# Side-chain edits in a minibinder against an ERCC4 domain-containing protein

The target was an ERCC4 domain-containing protein from Planctomycetota.

Target sequence: MIKKSDLVIIQDTREQNPLVFKNATVEVMGLSTGDYSLKHFTDKVTIERKSLSDLLGSLGVGRERFMNEIQRMRAYEYSALVIESSLTNIYKGGWRSAITAASVVGSLQALSSKYGIHVFFADNSGLVADMVEGLLYHFLRKQHEYLERIKPYLVNS

Starting binder: MRTDFPPKEETERRMAKAAPFAIEYARKKGFTPEQEDRLTFEFVFFRLGYTIAEAEEAYRRAQ

In silico complex, binder last:
């Protein structure tokens, strides 16, 4: 069984406040889409990290750029958006934008339902890091399971 | 059994992208170069959703 310490996470060169992972090794490389990916699979898996502030901007004045990013994410075998907040915090509102909490949640639901983007919440950067690491671990684990299923037919035949 | 395999050119492109990962695994297992090639090929097909039997058939046809 592979371990999380076997991960080599690719961090995008533009990530200004890098996550700190408990187990994985990090390499820095330019990614065409997203903030975090996996070595050997940078064109197959991508994770976008987004604060609540960034999300509100993306749903407002940044909407065109954000939707272009969403379309690029659809080309990935696995893509996820990890929101650095909670549903409880979103429903509290309290931001300056006219965007309602219901509209924010509805937009996230549409990303999942209409575009097939996996959406996760994590309350702080440590939990965001744990989520990103876990998502990439399970992607890598699936690839290793494929290799392990083929191996007996090569060795024993 | 599904036999609508991708064109040779597409298969070769996918193999080139998968090779560094598959070879890294194969070297840890002590595979021969022939086993590395077969592993890489069948890995590509498995990721496309083919069964083991289908991936082996595709490999046989490509030989």
């Amino acid at each position: 069984m592979i371990k999380k310490s076997d991960l080599v996470i690719i961090q995008d060169t533009r990530e200004q406040n890098p996550l700190v992972f408990k187990n994985a090794t990090v390499e820095v490389m330019g990614l065409s889409t997203g903030d975090y990916s996996l070595k050997h699979f940078t064109d197959k898996v991508t994770i976008e990290r987004k604060s609540l502030s960034d999300l509100l901007g993306s749903l407002g004045v940044g909407r065109e750029r954000f939707m272009n990013e969403i379309q690029r994410m659809r080309a990935y075998e696995y893509s996820a958006l990890v929101i650095e907040s909670s549903l409880t915090n979103i429903y509290k509102g309290g931001w300056r934008s006219a965007i309602t909490a219901a509209s924010v949640v509805g937009s996230l639901q549409a990303l999942s339902s209409k575009y097939g983007i996996h959406v996760f919440f994590a309350d702080n950067s440590g939990l965001v890091a744990d989520m990103v690491e876990g998502l990439l671990y399970h992607f890598l684990r699936k690839q290793h399971e494929y290799l392990e299923r083929i191996k007996p037919y090569l060795v024993n035949s | 059994m599904r036999t609508d395999f991708p064109p040779k050119e597409e298969t070769e492109r996918r193999m080139a992208k998968a090779a560094p990962f598959a070879i890294e695994y194969a070297r840890k297992k002590g595979f021969t170069p022939e086993q590395e090639d077969r592993l890489t090929f069948e890995f590509v097909f498995f990721r496309l959703g083919y069964t083991i039997a289908e991936a082996e058939e595709a490999y046989r046809r490509a030989q």

Every verdict on binding here came from assessing the interface of a predicted structure, so neither structures nor outcomes were measured.

## R47K

The binder's Arg47, in helix 2, formed a salt bridge with target Glu77, hydrogen-bonded to Gln143 and lay against Tyr146. With lysine there, the variant came out far behind the starting design in the prediction, so the start remained the current lead. No reliable binding mode emerged. Lysine keeps the charge, which suggests that arginine's reach and multiple hydrogen-bond donors mattered.

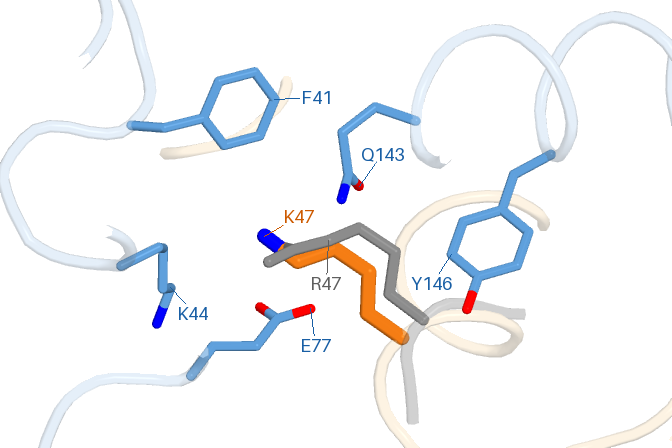
R47K overlaid on the earlier pose, with the old side chain gray, the new one orange, and target Phe41, Lys44, Glu77, Gln143 and Tyr146 blue. The close-ups each come from a single predicted structure, whose polar contacts are dashed; the text goes by what most predictions agree on, which may be fewer bonds.

## K29H

In binder helix 1, Lys29 paired with target Glu148 but also sat near the positive Lys151. The histidine variant outperformed the start in silico and became the current lead. His29 gave up the salt bridge and rested against target Lys151, as did binder Tyr25. A mostly neutral ring probably relieved enough repulsion to outweigh the lost ion pair.

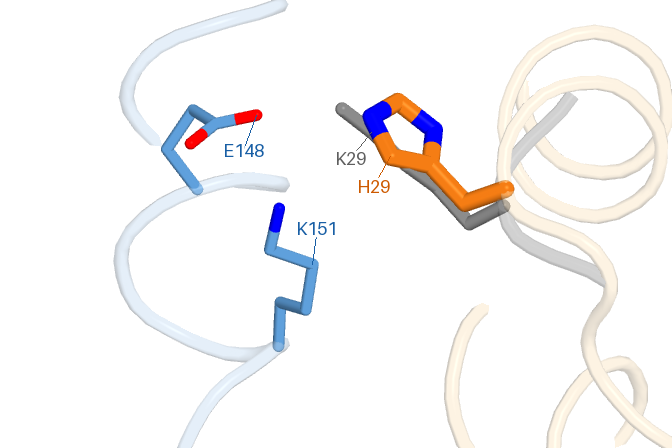
K29H beside target Glu148 and Lys151.

## E56M

Glu56, in binder helix 3, touched target Tyr153. Methionine underperformed the current lead in silico and was dropped. It still met Tyr153, while target His144 traded its contact with binder Phe21 for one with Tyr25. Losing the negative charge may have mattered, but the contacts offered no clear explanation.

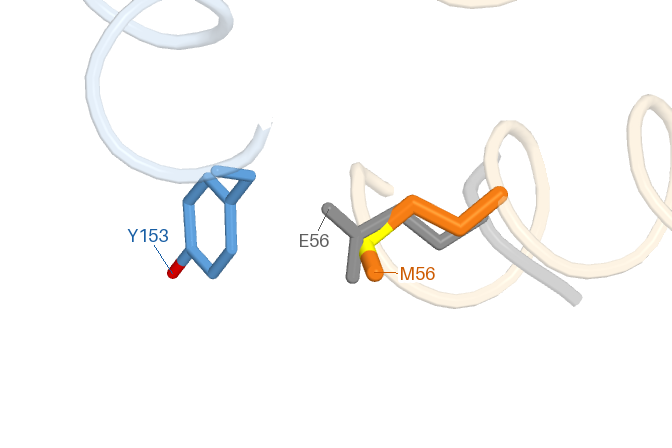
E56M next to target Tyr153.

## Y25W

Tyr25, in binder helix 1, lay across target Leu147, Glu148 and Lys151 and hydrogen-bonded to Glu148. Tryptophan came out about level in the prediction, so tyrosine stayed. Trp25 covered the same residues without the hydrogen bond. Elsewhere, binder Glu24 lost its bond to target His40, and binder Arg47 settled against target Lys44. Aromatic packing seemed to matter more here than the hydroxyl.

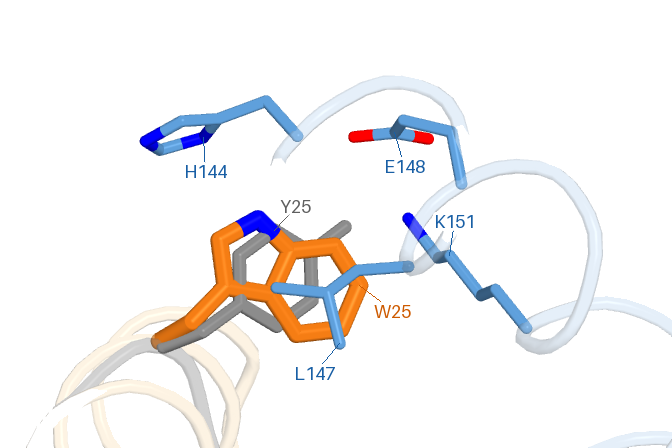
Y25W with target His144, Leu147, Glu148 and Lys151.

## Y25K

This edit put lysine in place of the binder ring that covered target Leu147, Glu148 and Lys151. The variant underperformed badly in silico and was set aside. It could not be placed on the target with confidence. Although lysine could in principle pair with Glu148, it probably lacked the broad surface needed and may have been repelled by Lys151.

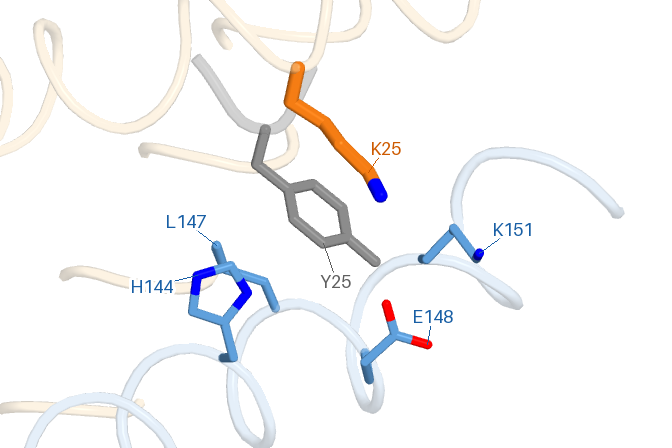
Y25K overlaid on the earlier pose, near target His144, Leu147, Glu148 and Lys151.

## Y25A

Binder Tyr25, with its packing and its hydrogen bond to target Glu148, was next changed to alanine. The prediction put this variant far behind, and tyrosine was kept. Ala25 only grazed target Leu147. A methyl group was apparently too short to span a gap that either aromatic ring had filled.

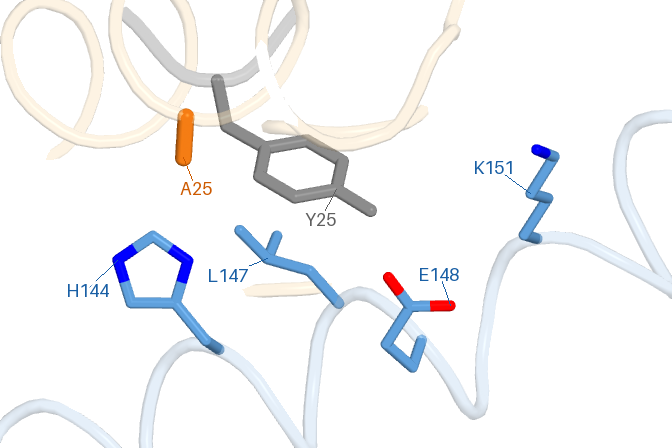
Y25A facing target His144, Leu147, Glu148 and Lys151.

## F43W

Phe43, in binder helix 2, nestled among target Gln143, Tyr146 and Leu147. Tryptophan underperformed by a wide margin in silico and was not kept. Yet it retained those partners, reached target Phe41 and Ile150, and hydrogen-bonded to the Gln143 backbone. Binder Glu24 lost its bond to target His40, so the larger ring may have disturbed the surrounding fit. Added contacts did not guarantee a better design.

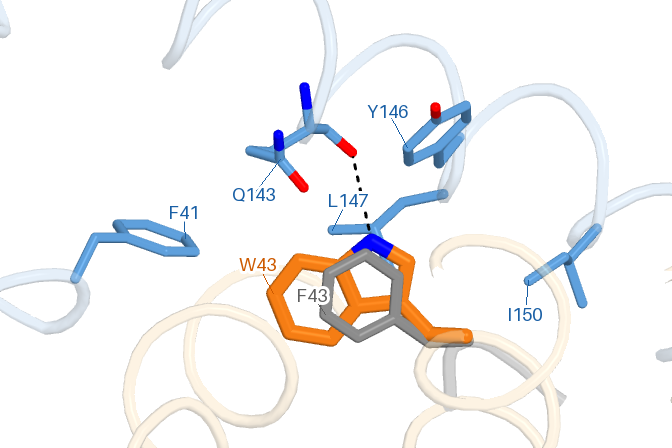
F43W among target Phe41, Gln143, Tyr146, Leu147 and Ile150.

## F21W

From binder helix 1, Phe21 bridged the target's loop residues His40 and Phe41 and its helical Leu140, Gln143, His144 and Leu147. The tryptophan variant came out far behind in the prediction and was discarded. Trp21 touched all the same residues, so the contacts did not explain the drop. The site may accommodate a larger ring only with strain.

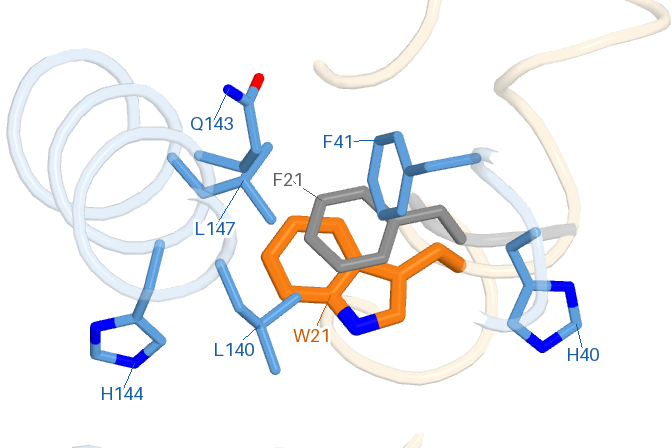
F21W surrounded by target His40, Phe41, Leu140, Gln143, His144 and Leu147.

## K17N

Lys17, in binder helix 1, made a salt bridge with Asp43 in a target loop. In silico, asparagine heavily underperformed, leaving the current lead unchanged. Asn17 hydrogen-bonded to Asp43, and binder Ile52 lost contact with target Ile150. A short, neutral amide was probably a poor substitute for a long, charged partner.

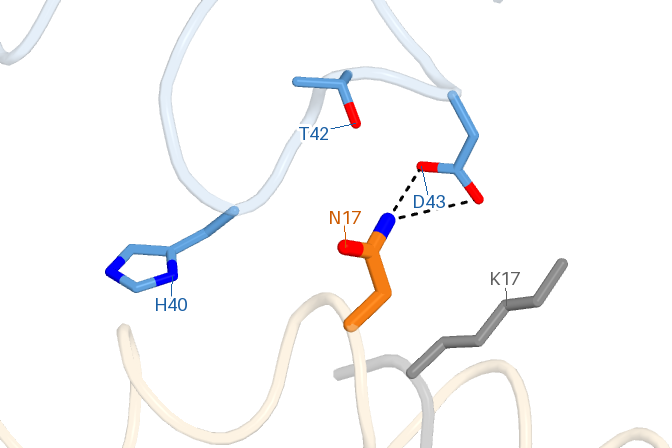
K17N near target His40, Thr42 and Asp43.

## F21Q

Glutamine replaced binder Phe21 where it sat between target Phe41, Leu140 and Leu147. This variant fell far behind in the prediction and went no further. Modelling produced no trustworthy complex, likely because a flexible polar amide could not replace a ring among these hydrophobic neighbors.

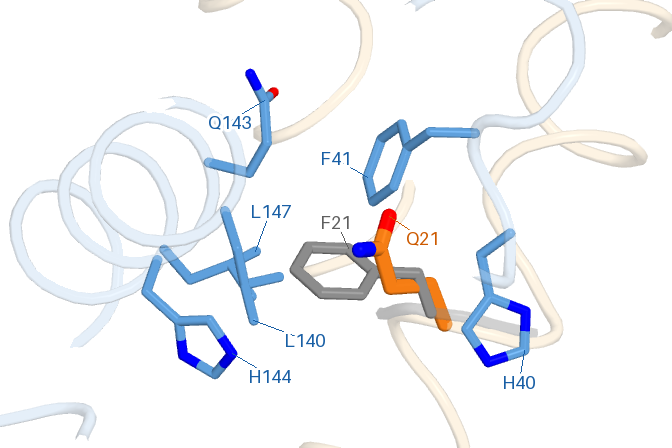
F21Q overlaid on the earlier pose, with target His40, Phe41, Leu140, Gln143, His144 and Leu147.

## F43H

The binder's Phe43, which contacted target Gln143, Tyr146 and Leu147, became histidine. The variant underperformed severely in silico, so phenylalanine remained. Its position on the target was left uncertain. Histidine is smaller and more polar, and together with F43W this suggested a site sensitive to both ring size and hydrophobicity.

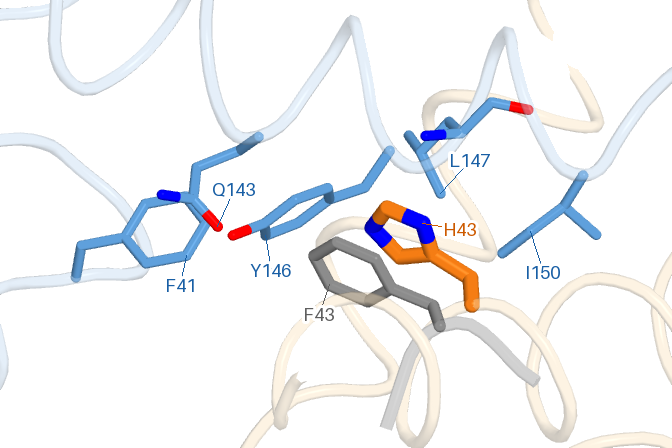
F43H overlaid on the earlier pose, with target Phe41, Gln143, Tyr146, Leu147 and Ile150.

## F21H

Histidine was also tried in place of binder Phe21, between the target's His40 loop and Leu147 helix. It came out a long way behind in the prediction and was rejected. No dependable arrangement of the two chains appeared. Aromaticity alone seemed insufficient, perhaps because burying histidine's nitrogens costs them their hydrogen bonds to water.

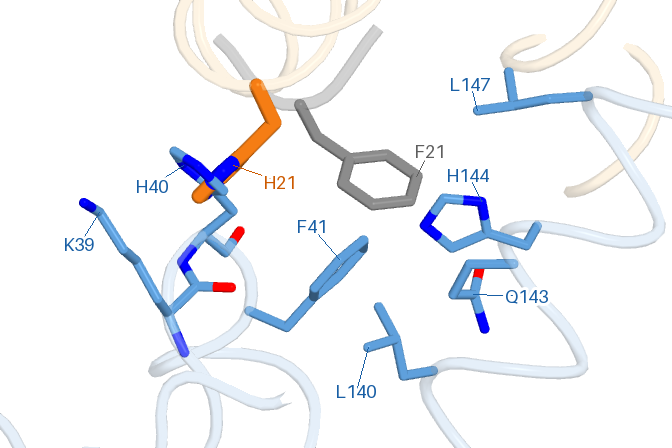
F21H overlaid on the earlier pose, with target residues including His40, Phe41, Leu140 and Leu147.

## E56R

This edit reversed the charge of binder Glu56, the neighbor of target Tyr153. Arginine greatly underperformed in silico, and glutamate stayed. The Tyr153 contact survived, and binder Pro20 and Tyr25 gained contacts with target His40 and His144, respectively, none of which explained the loss. With neutral methionine behind and positive arginine far behind, a longer-range preference for negative charge was plausible.

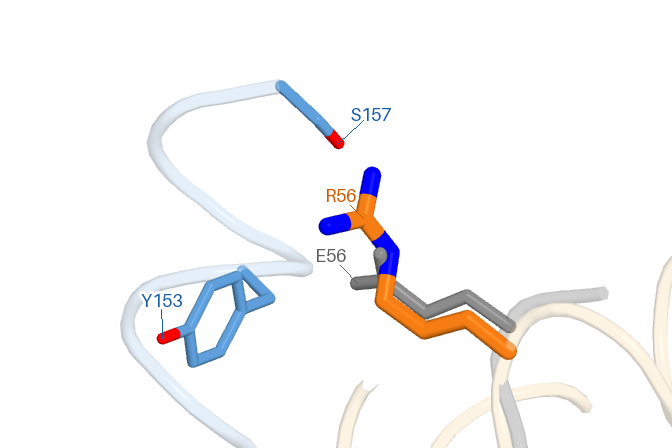
E56R alongside target Tyr153 and Ser157.

## R38V

Arg38, in binder helix 2, leaned on target Leu154 and hydrogen-bonded to Ser157. Valine landed far behind in the prediction and was not carried forward. It still touched Leu154, but the hydrogen bond vanished, as did the contact between binder Ile52 and target Ile150. Valine's short reach and its poorer fit to a helical backbone could both have contributed.

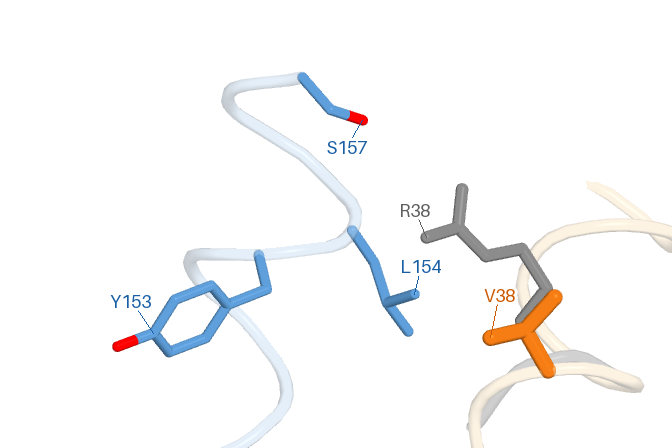
R38V with target Tyr153, Leu154 and Ser157.

## F21I

Isoleucine took the place of binder Phe21, whose ring stretched from target His40 and Phe41 across to Leu147. The variant sharply underperformed in silico and was dropped. Ile21 reached only Phe41, and binder Glu24 lost its hydrogen bond to target His40. Given the other edits here, the site appeared to need phenylalanine's size and flat shape as well as its hydrophobicity.

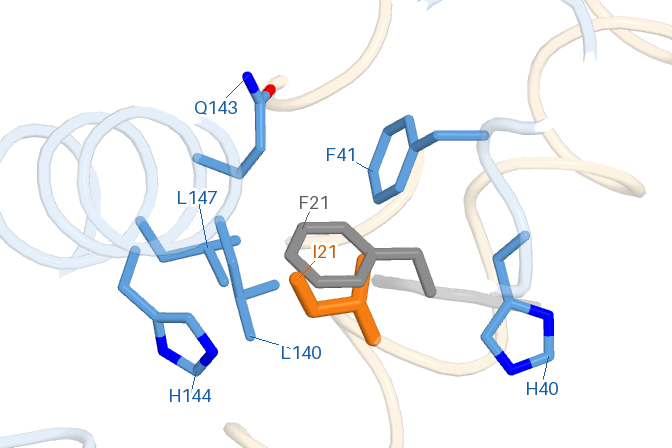
F21I among target His40, Phe41, Leu140, Gln143, His144 and Leu147.

## F46L

In the current lead, Phe46 of binder helix 2 rested on target Tyr146 and Arg149. Leucine came out ahead in the prediction and was kept. Leu46 held both contacts and also reached target Ile150, as Phe46 had in the starting design. Binder Gln35 moved against target Leu154, while target His144 switched from binder Phe21 to Tyr25. The smaller side chain may have let the helices seat more comfortably.

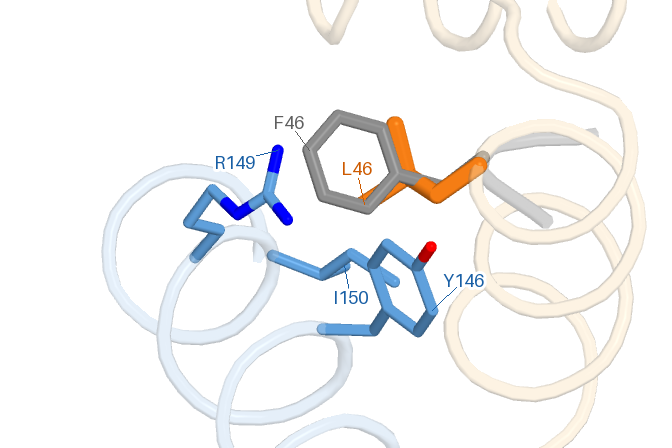
F46L against target Tyr146, Arg149 and Ile150.

## The resulting design

The best design carried K29H and F46L. It far outperformed the start in silico, and its interface was predicted with confidence.

Final binder: MRTDFPPKEETERRMAKAAPFAIEYARKHGFTPEQEDRLTFEFVFLRLGYTIAEAEEAYRRAQ

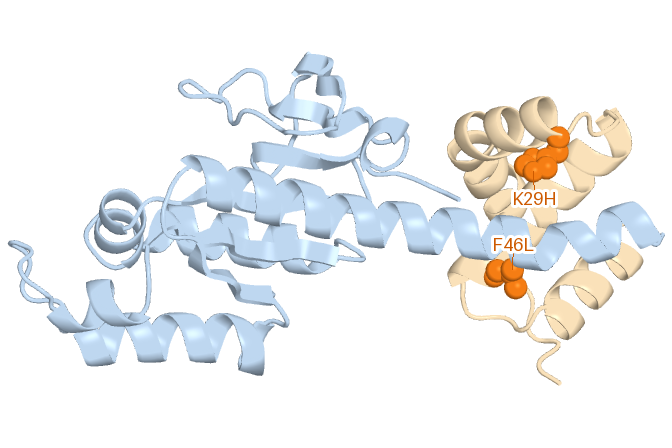
The whole final complex, with the target pale blue, the binder pale orange and the side chains changed by K29H and F46L as orange spheres.

## What this target wants from a binder

The predictions favored hydrophobic packing along the target helix that carries Tyr146, Leu147, Ile150 and Leu154. On the binder, that meant phenylalanine at 21 and 43, a large aromatic ring (tyrosine or tryptophan) at 25, and leucine over phenylalanine at 46. Binder Phe31, Leu39 and Ile52 also lined this surface but were never varied.

Around that core, the predictions preferred long, charged binder side chains: Lys17 for target Asp43, Arg47 for target Glu77 and Gln143, and Arg38 for target Ser157. They also favored histidine over lysine at binder position 29, beside target Lys151, and glutamate at binder position 56.

On this computed evidence, the binder edits to avoid were larger or more polar residues at 21 and 43, isoleucine at 21, loss of the ring at 25, shorter side chains at 17, 38 and 47, and removal or reversal of the charge at 56.